Side-chain preferences of a minibinder against a Pelagibacter DUF2948 protein

The starting design is a 71-residue minibinder that lays three helices and a long loop across the largely β-stranded surface of its target, a DUF2948 domain-containing protein from Pelagibacter.

Target sequence: MENRFLSKIISRDIEGLNLISACCHNAKVKIKNIKYLKNNHILLILLKRPKNEKNAKNQYIESICKFEFIDGVKSKNINQKDKELLINLVTIDIYKKEKNFEISLIFSDNAYITLTTEVIEATLEDKIND

Starting binder: QQSLLTARERFYREWVEGGAEEDAEELPPDDGDDSGLSPEMQAAAQEVRSWKLSYKERLALHRAGVVDFHQ

Co-folded model of the target and the binder:
Amino acid sequence: MENRFLSKIISRDIEGLNLISACCHNAKVKIKNIKYLKNNHILLILLKRPKNEKNAKNQYIESICKFEFIDGVKSKNINQKDKELLINLVTIDIYKKEKNFEISLIFSDNAYITLTTEVIEATLEDKIND
Amino acid sequence: QQSLLTARERFYREWVEGGAEEDAEELPPDDGDDSGLSPEMQAAAQEVRSWKLSYKERLALHRAGVVDFHQ
Repeated sequence: MENRFLSKIISRDIEGLNLISACCHNAKVKIKNIKYLKNNHILLILLKRPKNEKNAKNQYIESICKFEFIDGVKSKNINQKDKELLINLVTIDIYKKEKNFEISLIFSDNAYITLTTEVIEATLEDKIND
Repeated sequence: QQSLLTARERFYREWVEGGAEEDAEELPPDDGDDSGLSPEMQAAAQEVRSWKLSYKERLALHRAGVVDFHQ
């Protein structure tokens, strides 16, 4: 099941993360599909990203985005009790703080999730439809 | 939508300049309850939970440039 080679991006630096960010622009995310596996230092997100805006009549592809080496996760305006709420991921930004990096998941409606990590490792893996 | 710059500017103003990070809530860790998740998300979470390497071991492999250490 995990041996998919068609659409997988592995990022180990800022440039690679910016590529993942571009792929996830305007992705739809249900709250329940954001999971912080703290014991493993992983944040997982199942998202529906646009396939091709000009060619798609609202067509999306499901993808798993995985952030590794996560030491902390903070959020604002994310209602965990509203598990079926669909929110829009606008962009993923990264900037260096004093000793580490902060990865910011910026959603519409002033909602944010920020991740703290010492190193950059993220993957975006598309799930094949049909 | 076409709101990337506006959302980024609001985040910067609130989080970086405005200090909102100090008032931010910690995202609750996963409680192990996978009910209601799609099969793809369940499979991804189960795979991660099955990893045997410690954080320090994974970090060392990452810094050495090893990429498929989860297989």

Helix 1 rests F11 and W15 against target Y112 and T114, and the following loop pairs its backbone with target V73 and S75. Helix 2 covers target L44, L46 and I64, while helix 3 gathers around target F69. Residues belong to the binder unless labelled as the target's. All structures and effects on binding described here come from computation, not experiment. Each candidate is made from, and compared with, the incumbent, the best design so far.

The first candidate combines L4->M, beside target H25, V90 and T91, with R58->S, where arginine touches target F69 and hydrogen-bonds to the backbone of target N40. The pair is predicted to be neutral and is set aside. Methionine keeps leucine's neighbours. Serine loses the hydrogen bond, perhaps offset by new contacts from the binder's tail.

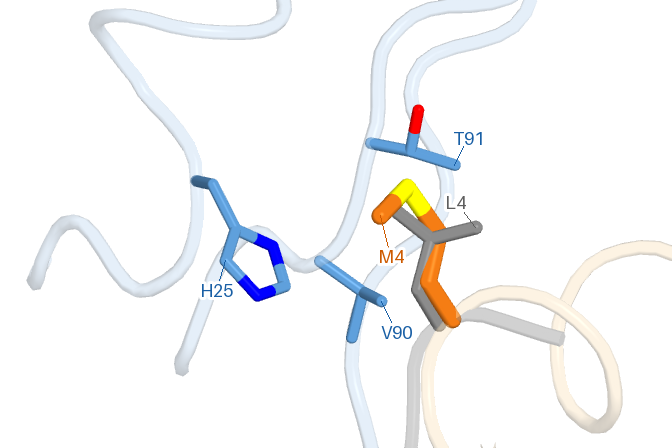
L4->M beside target H25, V90 and T91, with the old side chain gray, the new one orange and target residues blue. Only one of the repeated predictions is pictured each time, with dashes for its possible hydrogen bonds; some don't hold up in repeat predictions, and the text doesn't count them.

F11->W enlarges a ring lying on target Y95, S104, I106, Y112 and T114, while E47->D alters a residue without a stable partner. Expected affinity is about the same, so the incumbent stands. Tryptophan keeps most of the packing and hydrogen-bonds to target S104, suggesting that either aromatic fits.

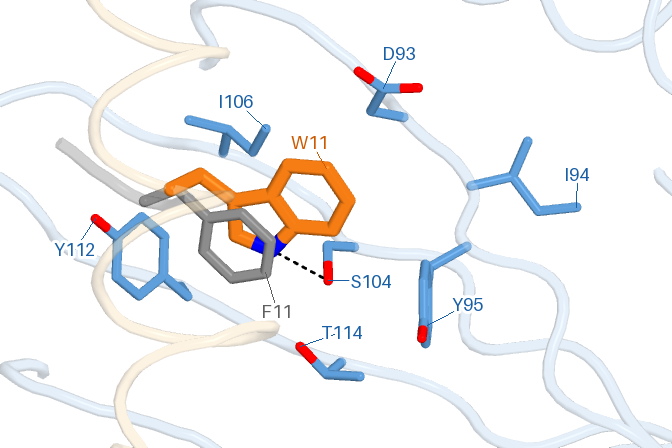
F11->W among target Y95, S104, I106 and Y112.

L27->I changes a loop residue touching target V73 and Q80, and V48->N a helix 2 residue against target L37, N40 and I42. Together they are predicted to be tolerated, but are not retained. Isoleucine exchanges target Q80 for target S75 and I113, and asparagine hydrogen-bonds to target K66, apparently an even trade overall.

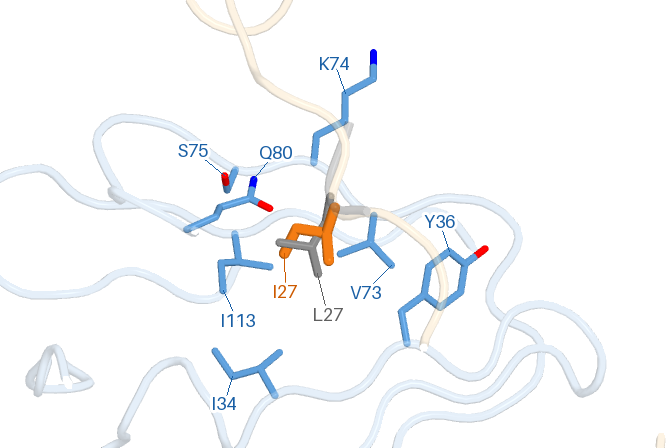
L27->I near target V73, S75, Q80 and I113.

Q1->N alters the unengaged amino terminus, and E14->S shortens a residue that touches and hydrogen-bonds to target Y112. Predicted binding hardly shifts, and the incumbent remains. Serine only grazes the tyrosine, though a new hydrogen bond from N1 to target H25 may compensate.

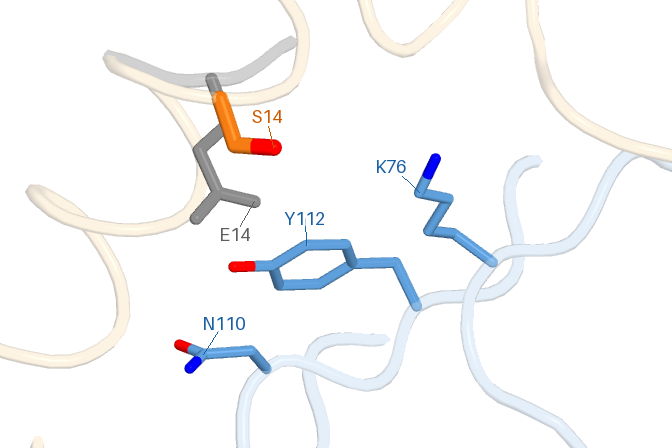
E14->S beside target N110 and Y112.

L4->E puts a charge beside target H25, V90 and T91, and L27->W enlarges the leucine on target V73 and Q80. The modelled interface improves, and both substitutions are carried forward. E4 loses contact with target V90. W27 keeps the backbone pairing and extends its reach to target I31, I34, S75, I78 and I113. The broad indole probably fills this isoleucine-rich pocket better than leucine or isoleucine, although its effect is not isolated.

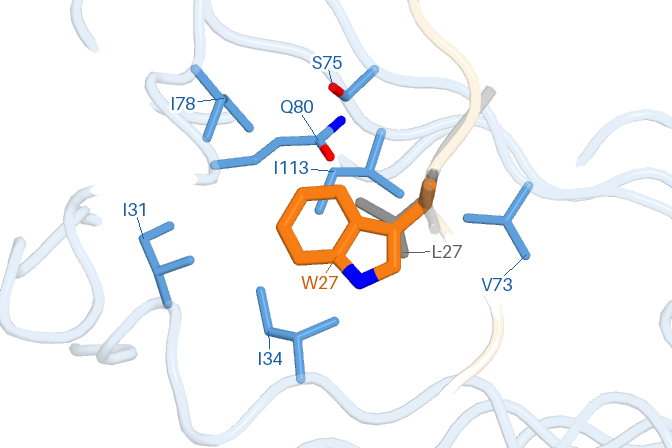
L27->W among target I31, I34, V73, I78 and I113.

D23->S removes a salt bridge to target K76, while E40->F replaces an acid touching target K127 and close to the like charge of target E62. The combination is expected to enhance affinity and becomes the incumbent. Serine hydrogen-bonds to target K76, and phenylalanine lies across target L46, E62, S63, I64 and K127. Added packing and relief of repulsion may both contribute.

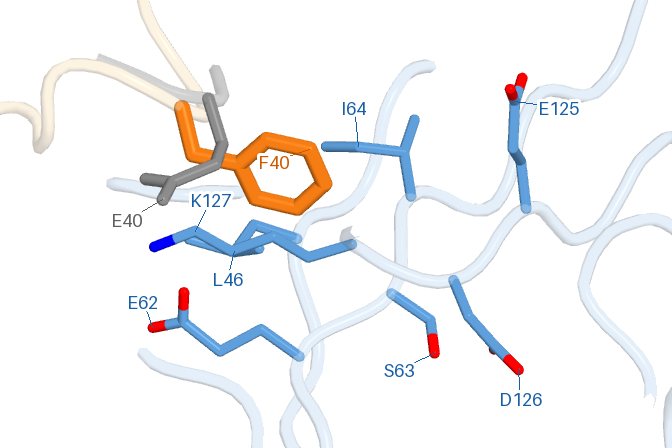
E40->F near target L46, E62, I64 and K127.

F11->L removes the ring from target S104, I106, Y112 and T114, and P28->N replaces a proline that skims target Y36 and Q80. This candidate is a poorer predicted binder. N28 gains a backbone hydrogen bond to target Q80, but L11 holds no lasting contact. Leucine may be too short here, and losing proline could also loosen the loop.

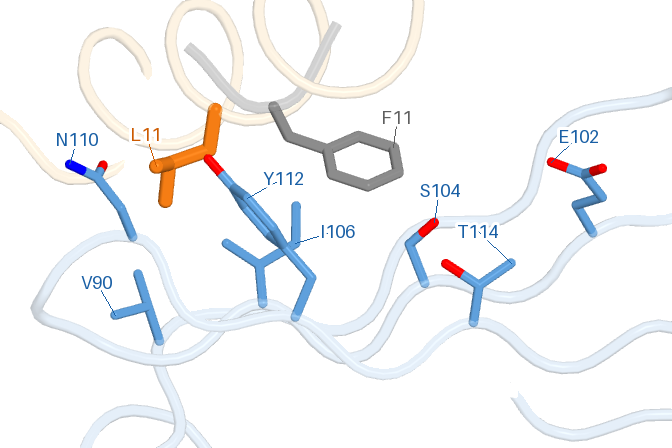
F11->L facing target S104, I106, Y112 and T114.

E25->Q neutralises a residue that pairs with the backbone of target S75 and touches target Q80. With it, F69->R replaces a tail residue lying on target E121. The result is predicted to be advantageous, and both are kept. Q25 makes the same contacts as before and R69 has no stable partner, so local contacts do not explain the gain. Elsewhere, R8 recovers an earlier salt bridge to target D93.

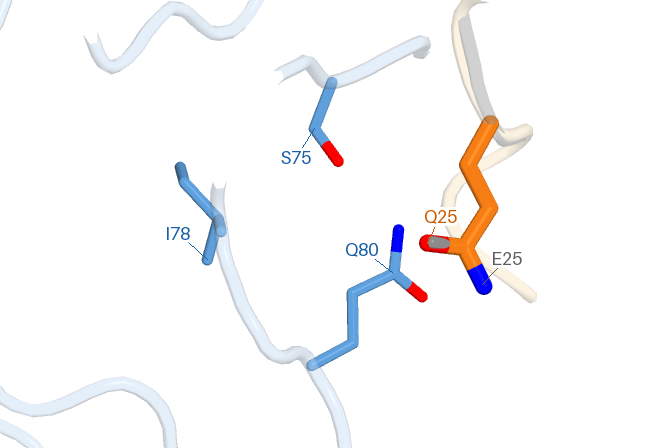
E25->Q beside target S75, I78 and Q80.

E14->D shortens the acid bonded to target Y112, and G65->R adds a side chain where glycine brushes target R12. The modelled interface deteriorates. Aspartate preserves the tyrosine contacts, whereas R65 presses a positive charge against target R12, and V67 loses its packing there. Repulsion is a plausible cause.

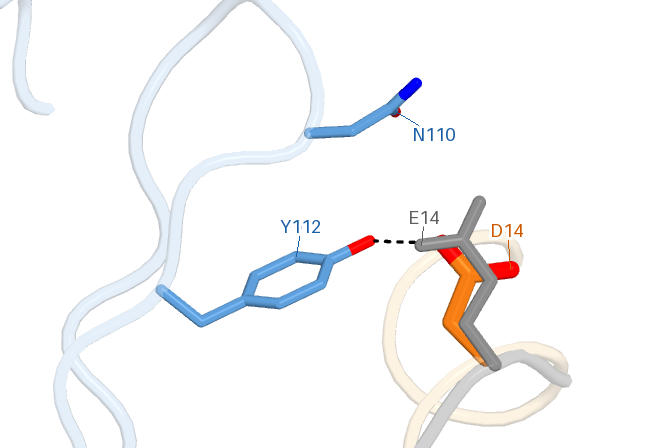
E14->D next to target N110 and Y112.

R8->P replaces an arginine bonded to target T91 and D93, and M41->R a methionine nestled among target N33, K35, L44 and L46. These substitutions are predicted to be severely damaging. Proline loses the polar bonds and probably distorts helix 1, while R41 gives up target N33 and L44 and meets the like charge of target K35. Either could account for much of the loss.

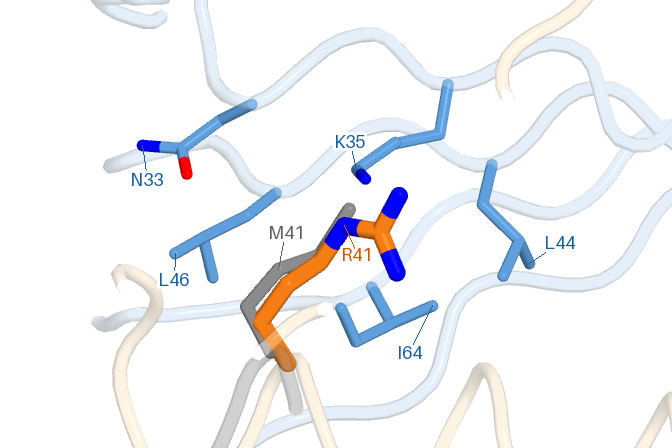
M41->R among target N33, K35, L44 and L46.

S38->D changes a serine at the fringe of target L46, and L59->F enlarges a leucine on target F69 and V119. Predicted affinity is essentially unchanged, and neither is adopted. Phenylalanine finds no new partners, and aspartate's closer packing on target L46 may be cancelled by its proximity to target E62.

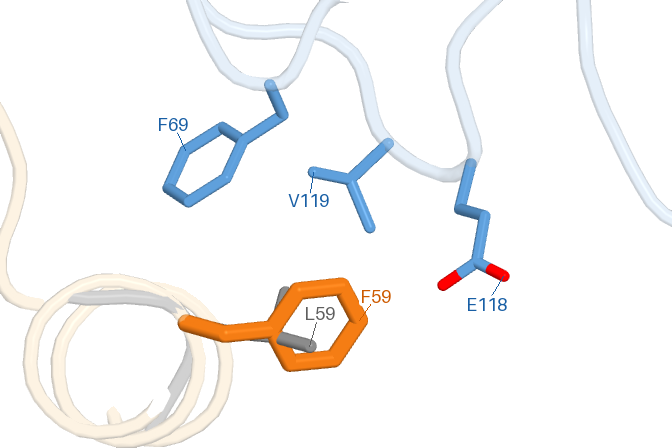
L59->F against target F69 and V119.

R8->K conserves the charge of the arginine bonded to target T91 and D93, while A20->S alters a residue in marginal contact with target K76. The pair is expected to reduce affinity. S20 stays peripheral, and lysine touches both of arginine's partners without bonding to either, suggesting that guanidinium geometry matters beyond charge.

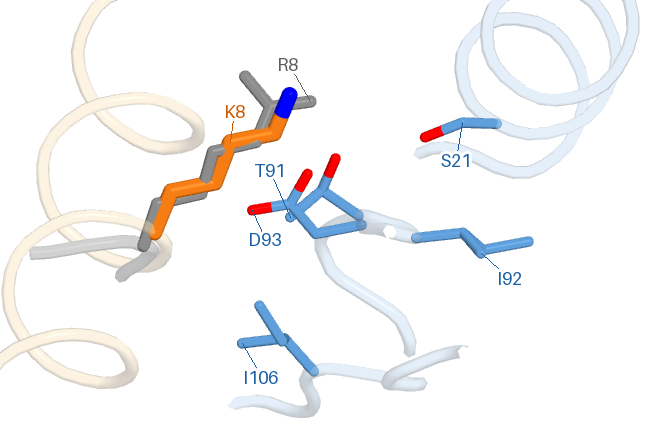
R8->K near target T91 and D93.

F40->L trims the ring spanning target L46, E62, S63, I64 and K127. D68->Y replaces an acid that forms salt bridges to target K8 and K66 and contacts target I10 and E121. The predicted effect is deleterious. Leucine no longer reaches target E62 or S63 and tyrosine finds no stable partner, so both sites probably suffer.

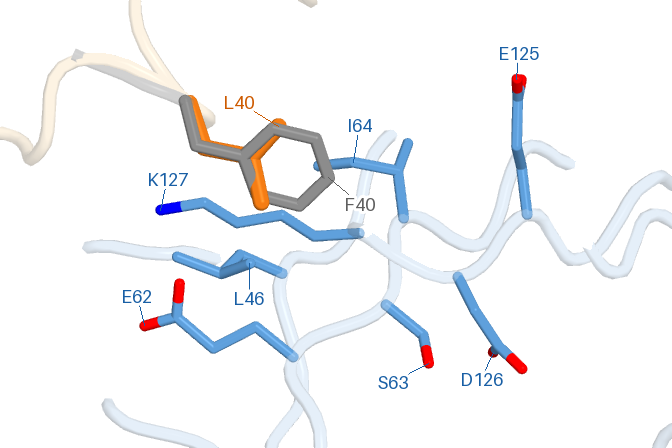
F40->L beside target L46, E62, S63 and I64.

E14->P removes the hydrogen bond to target Y112, and R58->N shortens an arginine engaging target N40, E68 and F69. Modelled binding weakens. N58 still contacts target E68 and F69, but P14 disengages, and E4 and A7 lose packing. Since serine was tolerated at each position in earlier designs, disturbance of helix 1 by proline is a reasonable explanation.

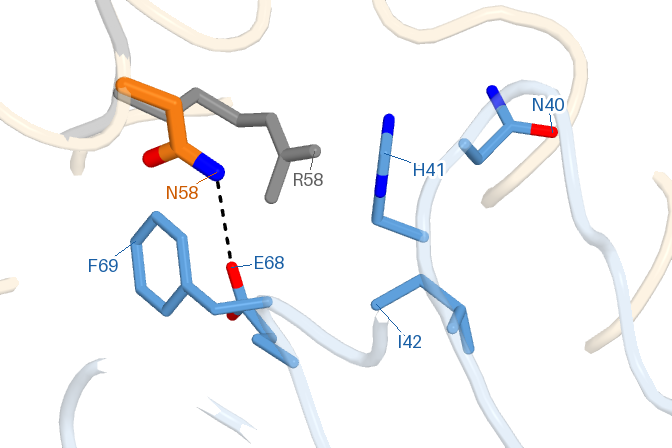
R58->N near target N40, E68 and F69.

G36->D replaces a glycine whose backbone bonds to target K32, and F40->W enlarges the ring on the patch around target L46 and I64. A poorer predicted binder results. Tryptophan keeps the ring's partners and adds target D126, but the hydrogen bond to target K32 disappears and A44 leaves target I64. The loop may need glycine's flexibility, or the indole may crowd its neighbours.

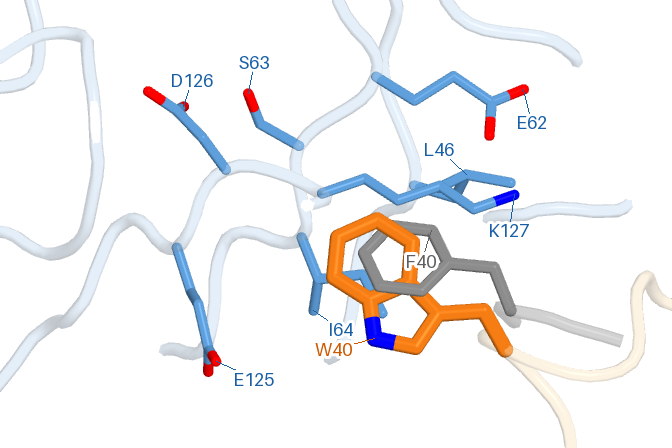
F40->W among target L46, I64, D126 and K127.

L37->M alters a leucine resting on target K32 and K35, and D68->G deletes the carboxylate bridging target K8 and K66. Affinity is expected to fall. Methionine retains only target K35, and glycine only the backbone bond to target E121. The lost salt bridges are a likely factor, consistent with the tyrosine variant, though neither candidate isolates position 68.

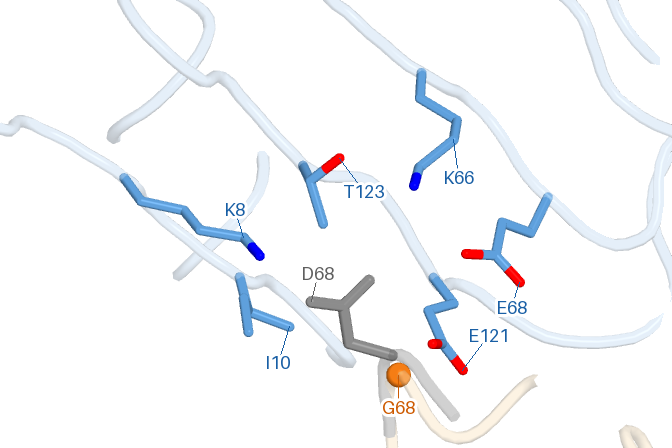
D68->G near target K8, I10, K66 and E121.

The best design overall carries L4->E, D23->S, E25->Q, L27->W, E40->F and F69->R. It is a far better predicted binder than the starting design, and its interface is modelled with confidence.

Final binder: QQSELTARERFYREWVEGGAEESAQEWPPDDGDDSGLSPFMQAAAQEVRSWKLSYKERLALHRAGVVDRHQ

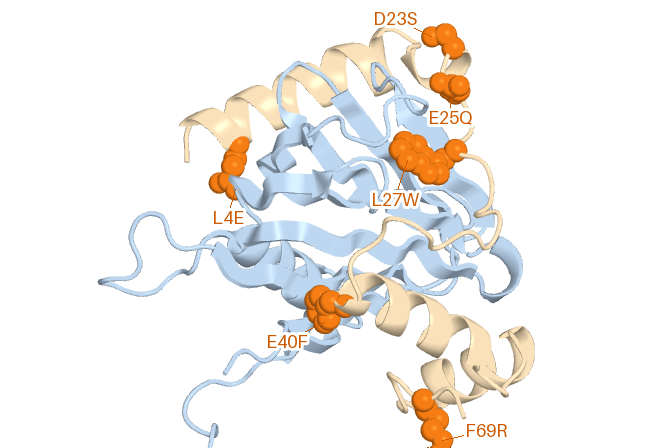
The final complex, with the target pale blue, the binder pale orange and side chains that differ from the start as orange spheres.

Because substitutions came in pairs, preferences at single positions remain inferences. The predictions favor aromatic side chains at three sites: tryptophan at 27 in the pocket lined by target I31, I34, I78 and I113, phenylalanine at 40 over target L46 and I64, and phenylalanine or tryptophan at 11 against target I106 and Y112. Around these they favor arginine at 8 for target T91 and D93, aspartate at 68 for target K8 and K66, methionine at 41, and a loop that retains G36, L37 and its backbone pairing with the target. Positions 4, 48 and 59 appear more permissive. The predictions disfavor proline within helix 1, leucine in place of the rings at 11 and 40, and new positive charge at 41 or 65, next to target K35 and R12.